# Fitting a minibinder to arsenite methyltransferase

A tryptophan stood at the centre of the site on this bacterial arsenite methyltransferase, in a helical stretch rich in aromatic side chains and leucines. The binder facing it was a 66-residue miniprotein with four helices.

Target: MHQHHVCPWWAGYWLASPLRRLLQNPDKILTDHIKPGMTVVDVGSGMGFWTIPMARLVGPAGKVIALDVQDKMLSSLQRRVTKAGVGDRVETRLCPGDRLAIDDLTGRVDFILAFAVVHEVPDVSILMGQLHRALHPGGKVLVGEPAGRVPDHEFAEELAAAEKAGLRVVDRPIISKSRAVVLEKTSHGS

Starting binder: MYELARRILELARDPDPANDAELYRLMRQFNREHLGLTPEDLEVMLREIDRRGPKGYFQAFLDQVE

Modelled complex:
Amino acid sequence: MHQHHVCPWWAGYWLASPLRRLLQNPDKILTDHIKPGMTVVDVGSGMGFWTIPMARLVGPAGKVIALDVQDKMLSSLQRRVTKAGVGDRVETRLCPGDRLAIDDLTGRVDFILAFAVVHEVPDVSILMGQLHRALHPGGKVLVGEPAGRVPDHEFAEELAAAEKAGLRVVDRPIISKSRAVVLEKTSHGS
Amino acid sequence: MYELARRILELARDPDPANDAELYRLMRQFNREHLGLTPEDLEVMLREIDRRGPKGYFQAFLDQVE
């Protein structure tokens, strides 16, 4: 898979900018999922469009783990969380290859955001298994995909992989220009 | 800040090429005021805008979220 020829790190600045909030309001989308003190994960964090609101919601006793494959994204993210005053609760992790660097978080994560990222991974079943293992029982994942990039049948395949990994659909939030579901870790999955 | 962002979105979504120069000017202003680019990254971004046109550049961003 050679997706980085047009992978525009310079778009990361716009994706994390105030302009994007006019397209998607992260506070409105996240507020029902994240409580103070939680440990949460931002998969494909980029430069922190979601990470910073997540860090505000978990508060000083919580933690956000921000994952990306590009060091340039995470370097900018670190500067941005420091400027926003939430650097104390954000940990960045570079995830080389096709796997997330979260094995140490098994059973400890309250909520995971995977927004505009699942379609980019080479093996969705491996990803869903990793998310399932990281979650507390009853923990949740919000999956979102750009509707213009990810057609209905492809999103259905992502959801089938999630179900097979023990993540059940429990809600279908309406998010502008996106396909979205909330998944929950069941006590009966793998 | 939101006024500039709204105007950029309006111009970027309008297919009329007559507004390309104004869109480019506003995108450069937004870069300076809100994106926090290093000088090196700004140079790369400006070359991409020049190469793609301002709407082509902006569409590359929109393709990631829409």
């Amino acid at each position: 898979m050679h997706q980085h020829h047009v992978c525009p790190w310079w778009a990361g600045y716009w994706l994390a900018s105030p302009l994007r909030r006019l397209l998607q309001n992260p506070d409105k989308i996240l507020t029902d999922h994240i409580k103070p003190g939680m440990t949460v994960v931002d998969v494909g964090s980029g430069m922190g469009f979601w990470t910073i609101p997540m860090a505000r919601l978990v508060g000083p006793a919580g933690k956000v783990i921000a994952l990306d494959v590009q060091d340039k994204m995470l370097s900018s993210l670190q500067r941005r969380v420091t400027k926003a005053g939430v650097g104390d609760r954000v940990e960045t992790r570079l995830c080389p290859g096709d796997r997330l660097a979260i094995d140490d978080l098994t059973g400890r994560v309250d909520f995971i955001l995977a927004f505009a990222v699942v379609h980019e991974v080479p093996d969705v079943s491996i990803l869903m298994g990793q998310l399932h293992r990281a979650l507390h029982p009853g923990g949740k994942v919000l999956v979102g995909e750009p509707a213009g990039r990810v057609p209905d049948h492809e999103f259905a395949e992502e959801l089938a992989a999630a179900e097979k990994a023990g993540l059940r659909v429990v809600d279908r939030p309406i998010i502008s220009k996106s396909r979205a579901v909330v998944l929950e870790k069941t006590s009966h999955g793998s | 800040m939101y006024e500039l962002a709204r105007r950029i979105l309006e111009l970027a979504r309008d297919p009329d090429p007559a507004n390309d120069a104004e869109l480019y000017r506003l995108m450069r202003q937004f870069n300076r005021e809100h994106l926090g680019l290093t000088p090196e990254d700004l140079e790369v971004m400006l070359r991409e805008i020049d190469r793609r046109g301002p709407k082509g550049y902006f569409q590359a961003f929109l393709d990631q979220v829409e």

All structures and outcomes here were predicted, with no measured affinities behind them. Each mutant was made from the best binder so far, called the working design, and compared with it.

## Ile49→Leu + Gln64→His

Binder Ile49, in helix 3, had no steady contact, while Gln64, in helix 4, lay against target Leu15. After these substitutions, the binder showed a large gain in predicted affinity, and became the working design.

His64 reached target Cys7 as well as Leu15, and Leu49 made no lasting contact. Elsewhere, binder Asn31 gained a hydrogen bond to target Trp14, and Met45 met target Tyr13. The helices may have seated better, but neither substitution could be credited alone.

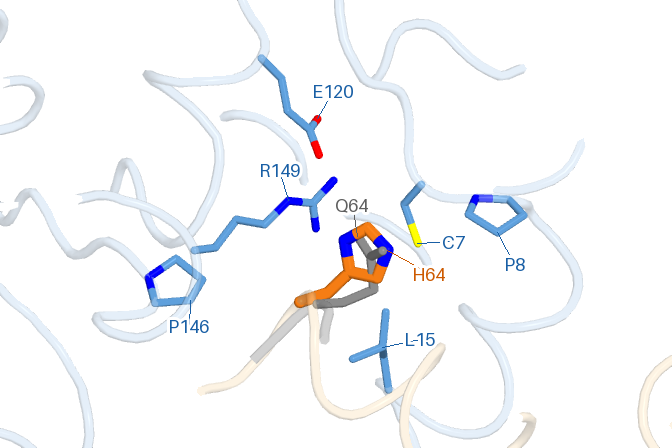
Gln64→His near target Cys7, Leu15 and Arg149, with the old side chain gray, the new one orange and target residues blue. The close-ups each come from a single predicted structure, whose polar contacts are dashed; the text counts only contacts that most of the models share.

## Asp41→Tyr + Arg52→Trp

In binder helix 3, Asp41 touched target Trp9, hydrogen-bonded to Tyr13 and formed a salt bridge with Lys72. Arg52 rested on target Trp10. One would expect this mutant to bind far more weakly than the working design.

It could not be placed reliably, so its contacts were unknown. Tyrosine could not supply the salt bridge, and either large ring may have crowded the interface.

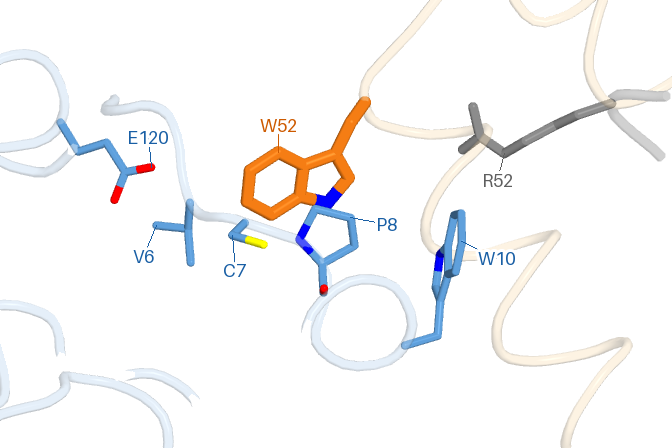
Arg52→Trp, overlaid on the earlier design's pose, near target Cys7, Pro8 and Trp10.

## Glu48→Leu + Leu62→Glu

Binder Glu48, in helix 3, lay against target Trp10; Leu62, in helix 4, only grazed target Leu23. The substitutions greatly loosened the predicted grip.

No dependable pose emerged. A charge at 62 may have disturbed hydrophobic packing, though the pairing left the cause open.

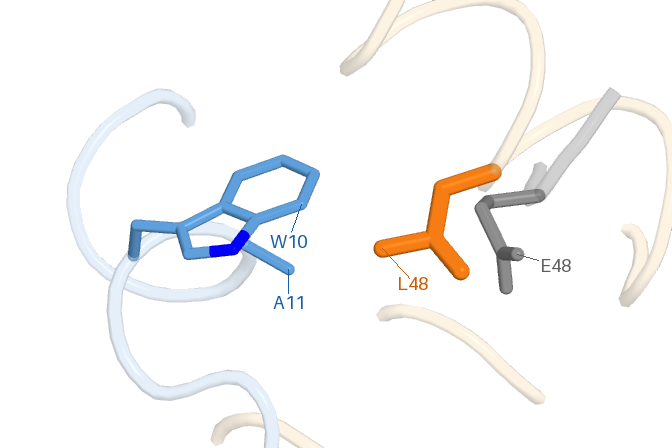
Glu48→Leu beside target Trp10 and Ala11.

## Asn31→Met + Leu37→Pro

Binder Asn31, in helix 2, hydrogen-bonded to target Trp14, and Leu37, in the following loop, touched target Tyr13. According to the prediction, the substitutions made the binder better at holding the target, and both were carried forward.

Met31 traded the hydrogen bond for packing against Trp14, while Pro37 kept the Tyr13 contact. Methionine's flexible, nonpolar chain suits an indole face, and proline may have stiffened the loop.

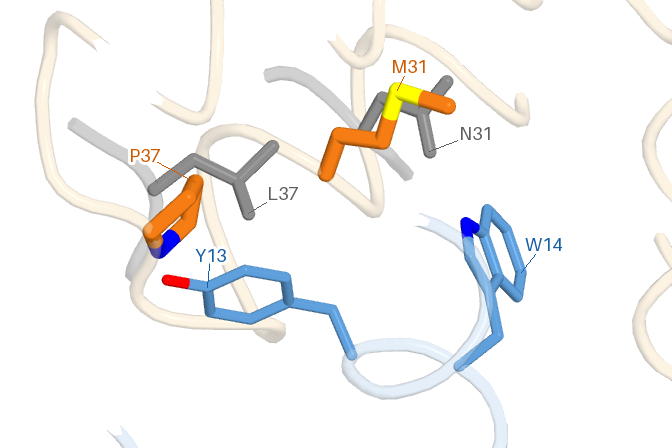
Asn31→Met + Leu37→Pro beside target Tyr13 and Trp14.

## Arg6→Phe + Phe61→Asn

Binder Arg6, in helix 1, touched target Leu22. Phe61, in helix 4, nestled among target Trp14, Leu15, Leu19, Arg20 and Leu23. The modelled complex held together far less tightly than that of the working design.

Phe6 still met Leu22, but Asn61 reached only target Ala11 and Trp14. A small amide probably could not fill the leucine-lined hollow that the ring had occupied.

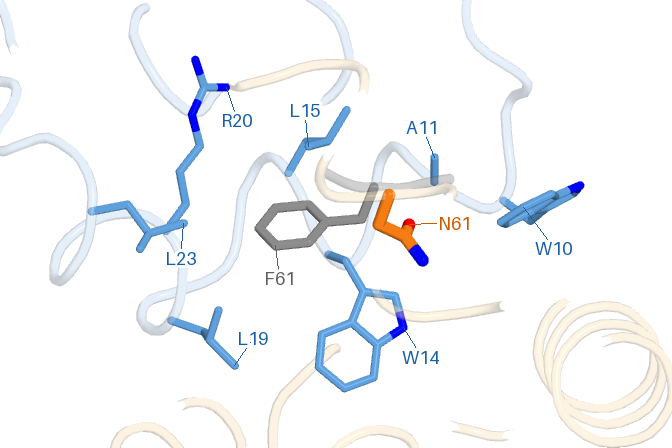
Phe61→Asn among target Ala11, Trp14, Leu15, Leu19 and Leu23.

## Leu35→Ala + Pro37→Ala

Binder loop residue Leu35 contacted target Tyr13, Trp14 and Ser17, with a backbone hydrogen bond to Arg80. Pro37 also touched target Tyr13. Bearing both alanines, the binder was predicted to bind much less strongly.

Its position was uncertain. The alanines presumably covered less of the aromatic surface and left the loop more mobile.

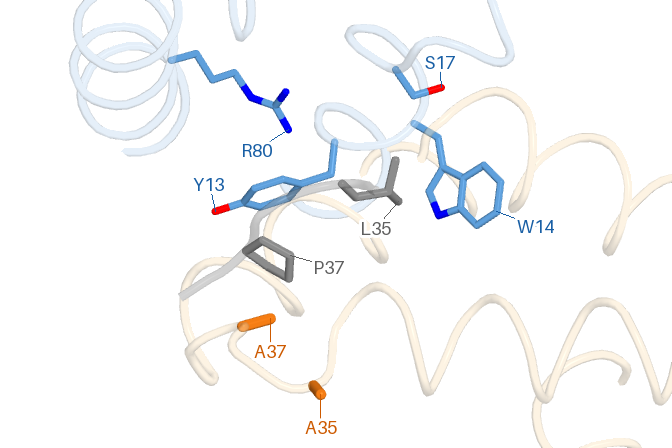
Leu35→Ala + Pro37→Ala, overlaid on the earlier pose, near target Tyr13, Trp14, Ser17 and Arg80.

## Arg6→Lys + His34→Asn

Binder Arg6 lay against target Leu22, and His34, in helix 2, brushed target Pro18. After the substitutions, predicted affinity fell steeply.

The mutant found no trustworthy placement, and the modest original contacts did not explain so large a loss.

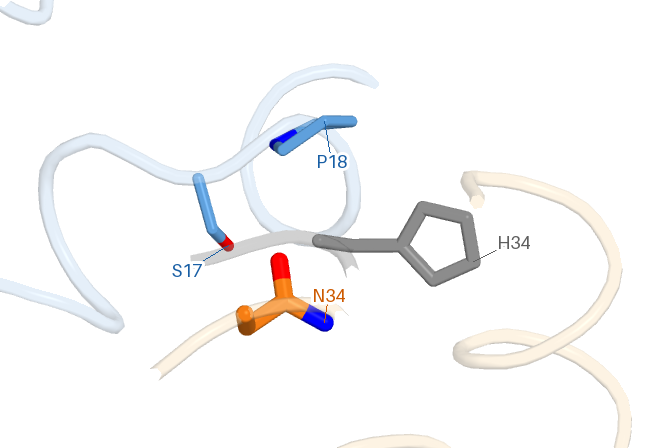
His34→Asn, overlaid on the earlier pose, near target Ser17 and Pro18.

## Ala60→Ser + His64→Gln

In binder helix 4, Ala60 touched target Trp10, and His64 touched target Cys7 and Leu15. One would expect this mutant to bind about as tightly as the working design, which was retained.

Both new residues kept those contacts. Histidine thus seemed dispensable at 64, hinting that Leu49 had contributed to the earlier gain, though Ser60 clouded the comparison.

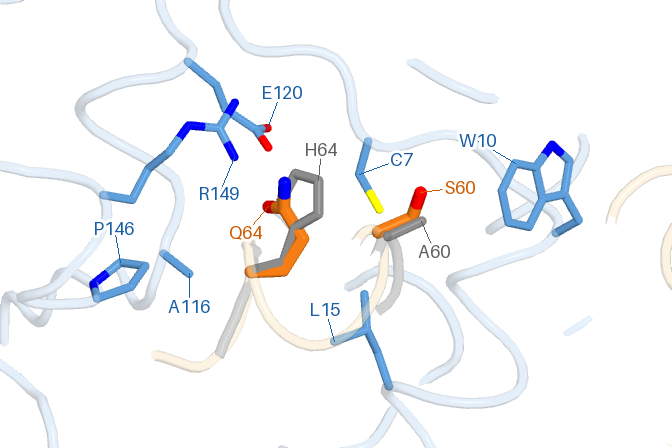
Ala60→Ser + His64→Gln near target Cys7, Trp10 and Leu15.

## Ala5→Val + Asp41→Ser

Binder Ala5, in helix 1, touched target Leu19, while Asp41 engaged target Trp9, Tyr13 and Lys72. With these substitutions, the computed grip slackened sharply.

The pose was unresolved. Serine, like tyrosine, lacked the charge to pair with Lys72, a plausible shared cause. Valine's poor helix propensity may also have mattered.

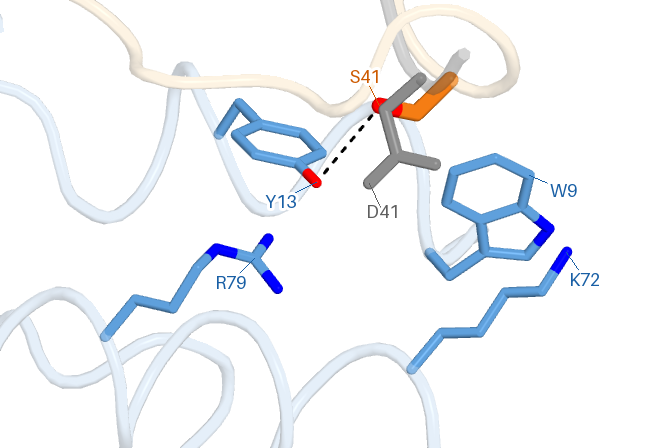
Asp41→Ser near target Trp9, Tyr13, Lys72 and Arg79.

## Phe30→Ile + Met45→Val

Binder Phe30, in helix 2, bridged target Trp14 and Leu19; Met45, in helix 3, spanned target Trp10 and Tyr13. According to the prediction, this pair made the binder far worse at holding the target.

Ile30 lost Leu19, and Val45 lost Tyr13. These shorter, β-branched side chains apparently lacked the reach of the originals.

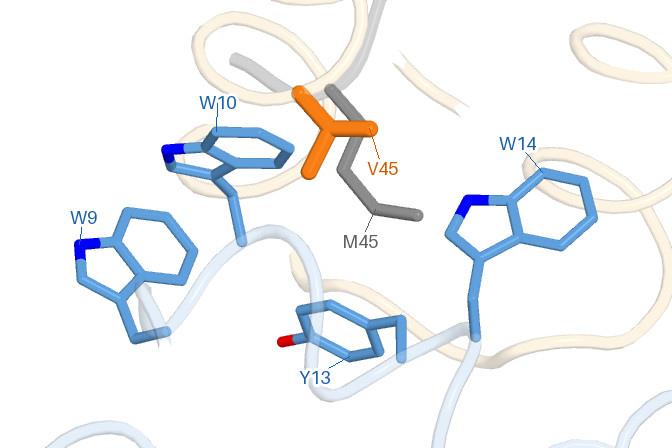
Met45→Val near target Trp9, Trp10, Tyr13 and Trp14.

## Glu48→Gln + Tyr57→Lys

Binder Glu48 touched target Trp10. Tyr57, in helix 4, lay against target Trp10 and Trp14, hydrogen-bonding to the former's backbone and to the latter. The mutant complex was predicted to be much weaker.

Gln48 and Lys57 both still touched Trp10, but Lys57 lost Trp14 and the hydrogen bonds. The missing phenol, which combined a flat face with a hydroxyl, was the likelier cause.

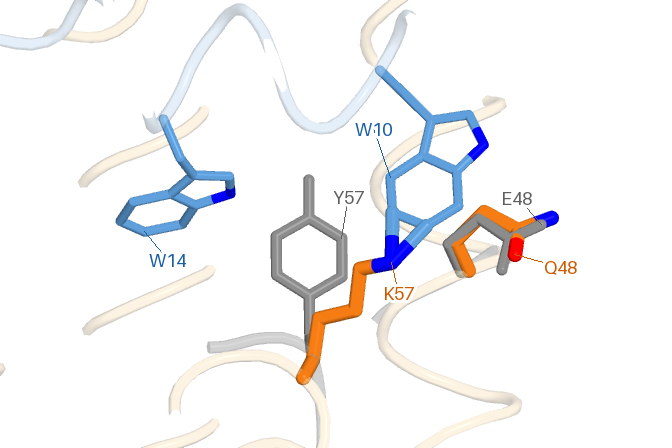
Glu48→Gln + Tyr57→Lys beside target Trp10 and Trp14.

## Met1→Leu + Asp41→Trp

The binder's N-terminal Met1 touched target Pro18, and Asp41 held its polar links to target Tyr13 and Lys72. Bearing these substitutions, the binder was expected to bind far less strongly.

No credible arrangement was found. Small and large neutral replacements at 41 had now fared alike, suggesting that the carboxylate mattered, although each had come with another substitution.

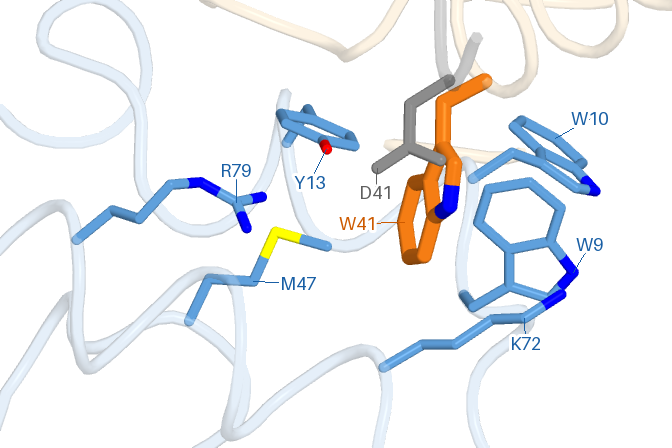
Asp41→Trp near target Trp9, Tyr13, Lys72 and Arg79.

## Gly36→Ile + Glu48→Val

Binder loop residue Gly36 skimmed target Tyr13, and Glu48 rested on target Trp10. After the substitutions, the binder showed a large loss in predicted affinity.

Its docking was uncertain. Glycine permits backbone angles that isoleucine resists, so the loop carrying binder Leu35 and Pro37 may have been distorted.

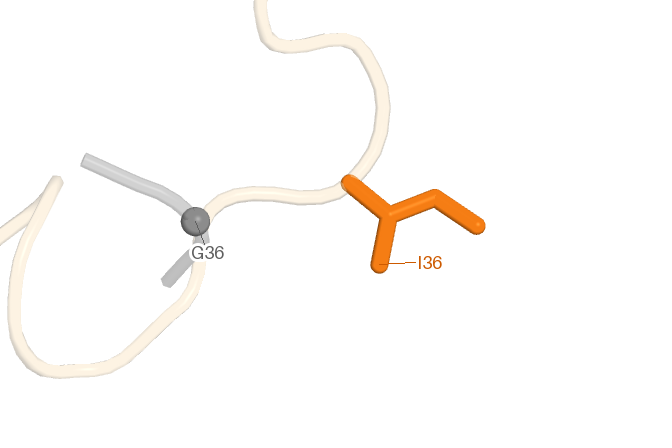
Gly36→Ile overlaid on the earlier pose, with no target residue close enough to be drawn.

## Leu9→Arg + Glu66→Leu

Binder Leu9, in helix 1, sat among target Leu19, Leu22 and Leu23. The C-terminal Glu66 touched target Lys177 and made a backbone-to-backbone hydrogen bond with Gly148. One would expect this mutant to bind much more weakly.

Leu66 preserved those contacts, whereas Arg9 lost Leu19 and only grazed the other leucines. Placing a charge against that hydrophobic cluster probably did the damage.

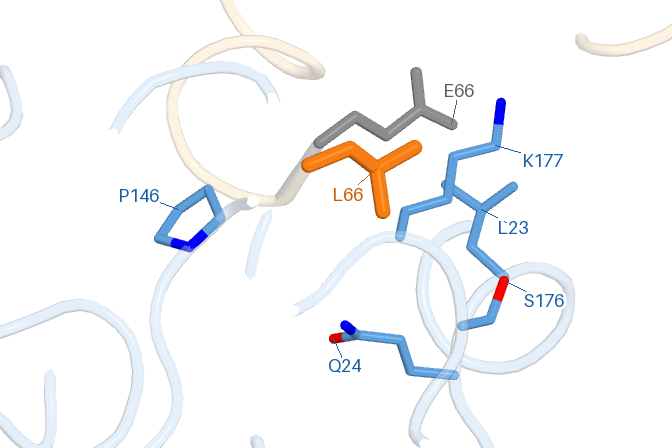
Glu66→Leu near target Gln24, Pro146 and Lys177.

## Met31→Gln + Met45→Leu

Binder Met31 lay against target Trp14, and Met45 against target Trp10 and Tyr13. Replacing both loosened the predicted grip considerably.

The mutant could not be positioned with confidence. Glutamine's polarity or leucine's branching may have fitted these rings less well than methionine.

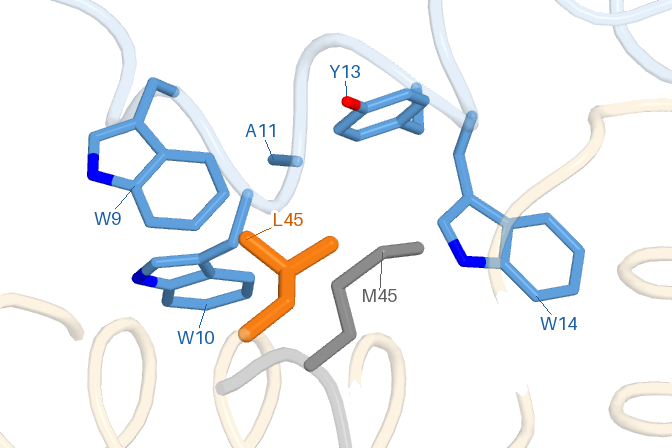
Met45→Leu, overlaid on the earlier pose, near target Trp10, Tyr13 and Trp14.

## Ala5→Phe + Glu48→Ile

Binder Ala5 touched target Leu19, and Glu48 touched target Trp10. According to the prediction, the substitutions left the binder about as good at holding the target, and they were not kept.

Both positions retained their partners. Binder Met1 gained target Leu19 while Ile8 and Leu9 lost it, so the ring seemingly just redistributed contacts. Glutamate also appeared dispensable at 48, which cast suspicion on the accompanying substitutions in earlier mutants there.

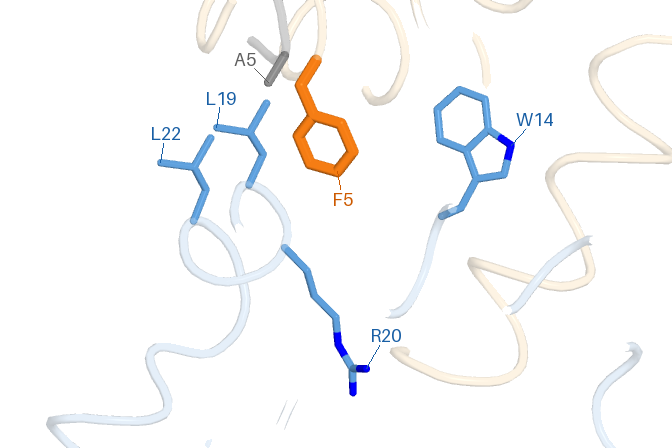
Ala5→Phe near target Trp14, Leu19, Arg20 and Leu22.

## Phe30→Tyr + Ala60→Ile

Binder Phe30 bridged target Trp14 and Leu19, and Ala60 touched target Trp10. The modelled complex was tighter than that of the working design, and both substitutions were kept.

Tyr30 retained the ring's contacts and added a hydrogen bond to the backbone of target Leu19. Ile60 reached target Pro8 as well as Trp10. Either addition could have helped, even though binder Tyr57 lost its hydrogen bond to the Trp10 backbone.

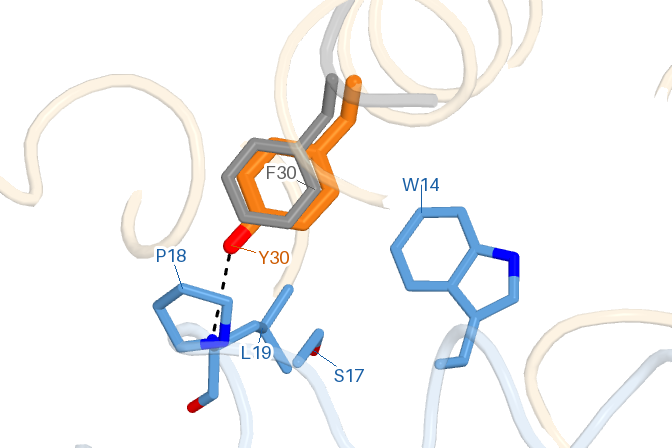
Phe30→Tyr near target Trp14, Ser17, Pro18 and Leu19.

## The resulting design

This last mutant was the best overall, carrying Phe30→Tyr + Asn31→Met + Leu37→Pro + Ile49→Leu + Ala60→Ile + Gln64→His. It had a confidently modelled interface and was predicted to bind far better than the starting binder.

Final binder: MYELARRILELARDPDPANDAELYRLMRQYMREHLGPTPEDLEVMLRELDRRGPKGYFQIFLDHVE

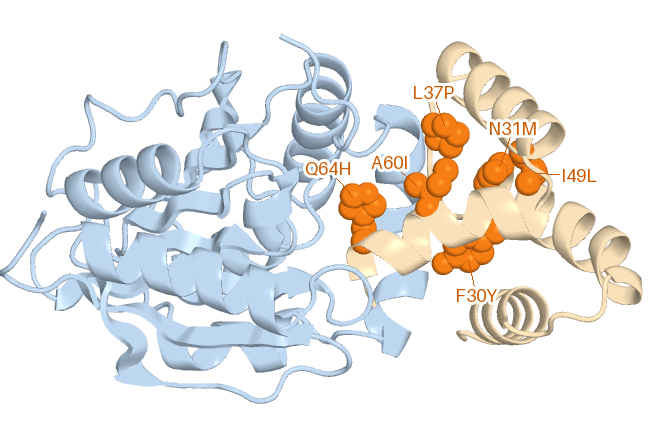
The whole final complex, with the target pale blue, the binder pale orange and side chains that differ from the start as orange spheres.

## What the target wanted

The predictions favored close hydrophobic cover of target Trp10, Tyr13, Trp14 and the neighboring leucines. On the binder, that meant aromatic rings at 30, 57 and 61, leucines at 9 and 35, and methionines at 31 and 45. The preferred polar groups were the Asp41 carboxylate, facing target Tyr13 and Lys72, and the hydroxyls of Tyr30 and Tyr57.

Binder Gly36 and Pro37 appeared to suit the loop, while positions 48, 60 and 64 tolerated some variety. Since substitutions always came in pairs, each preference remained an inference. The predictions argued against shortening the central hydrophobic side chains, putting polar or charged groups against the target's leucines, enlarging the loop glycine, or giving up the charge at 41.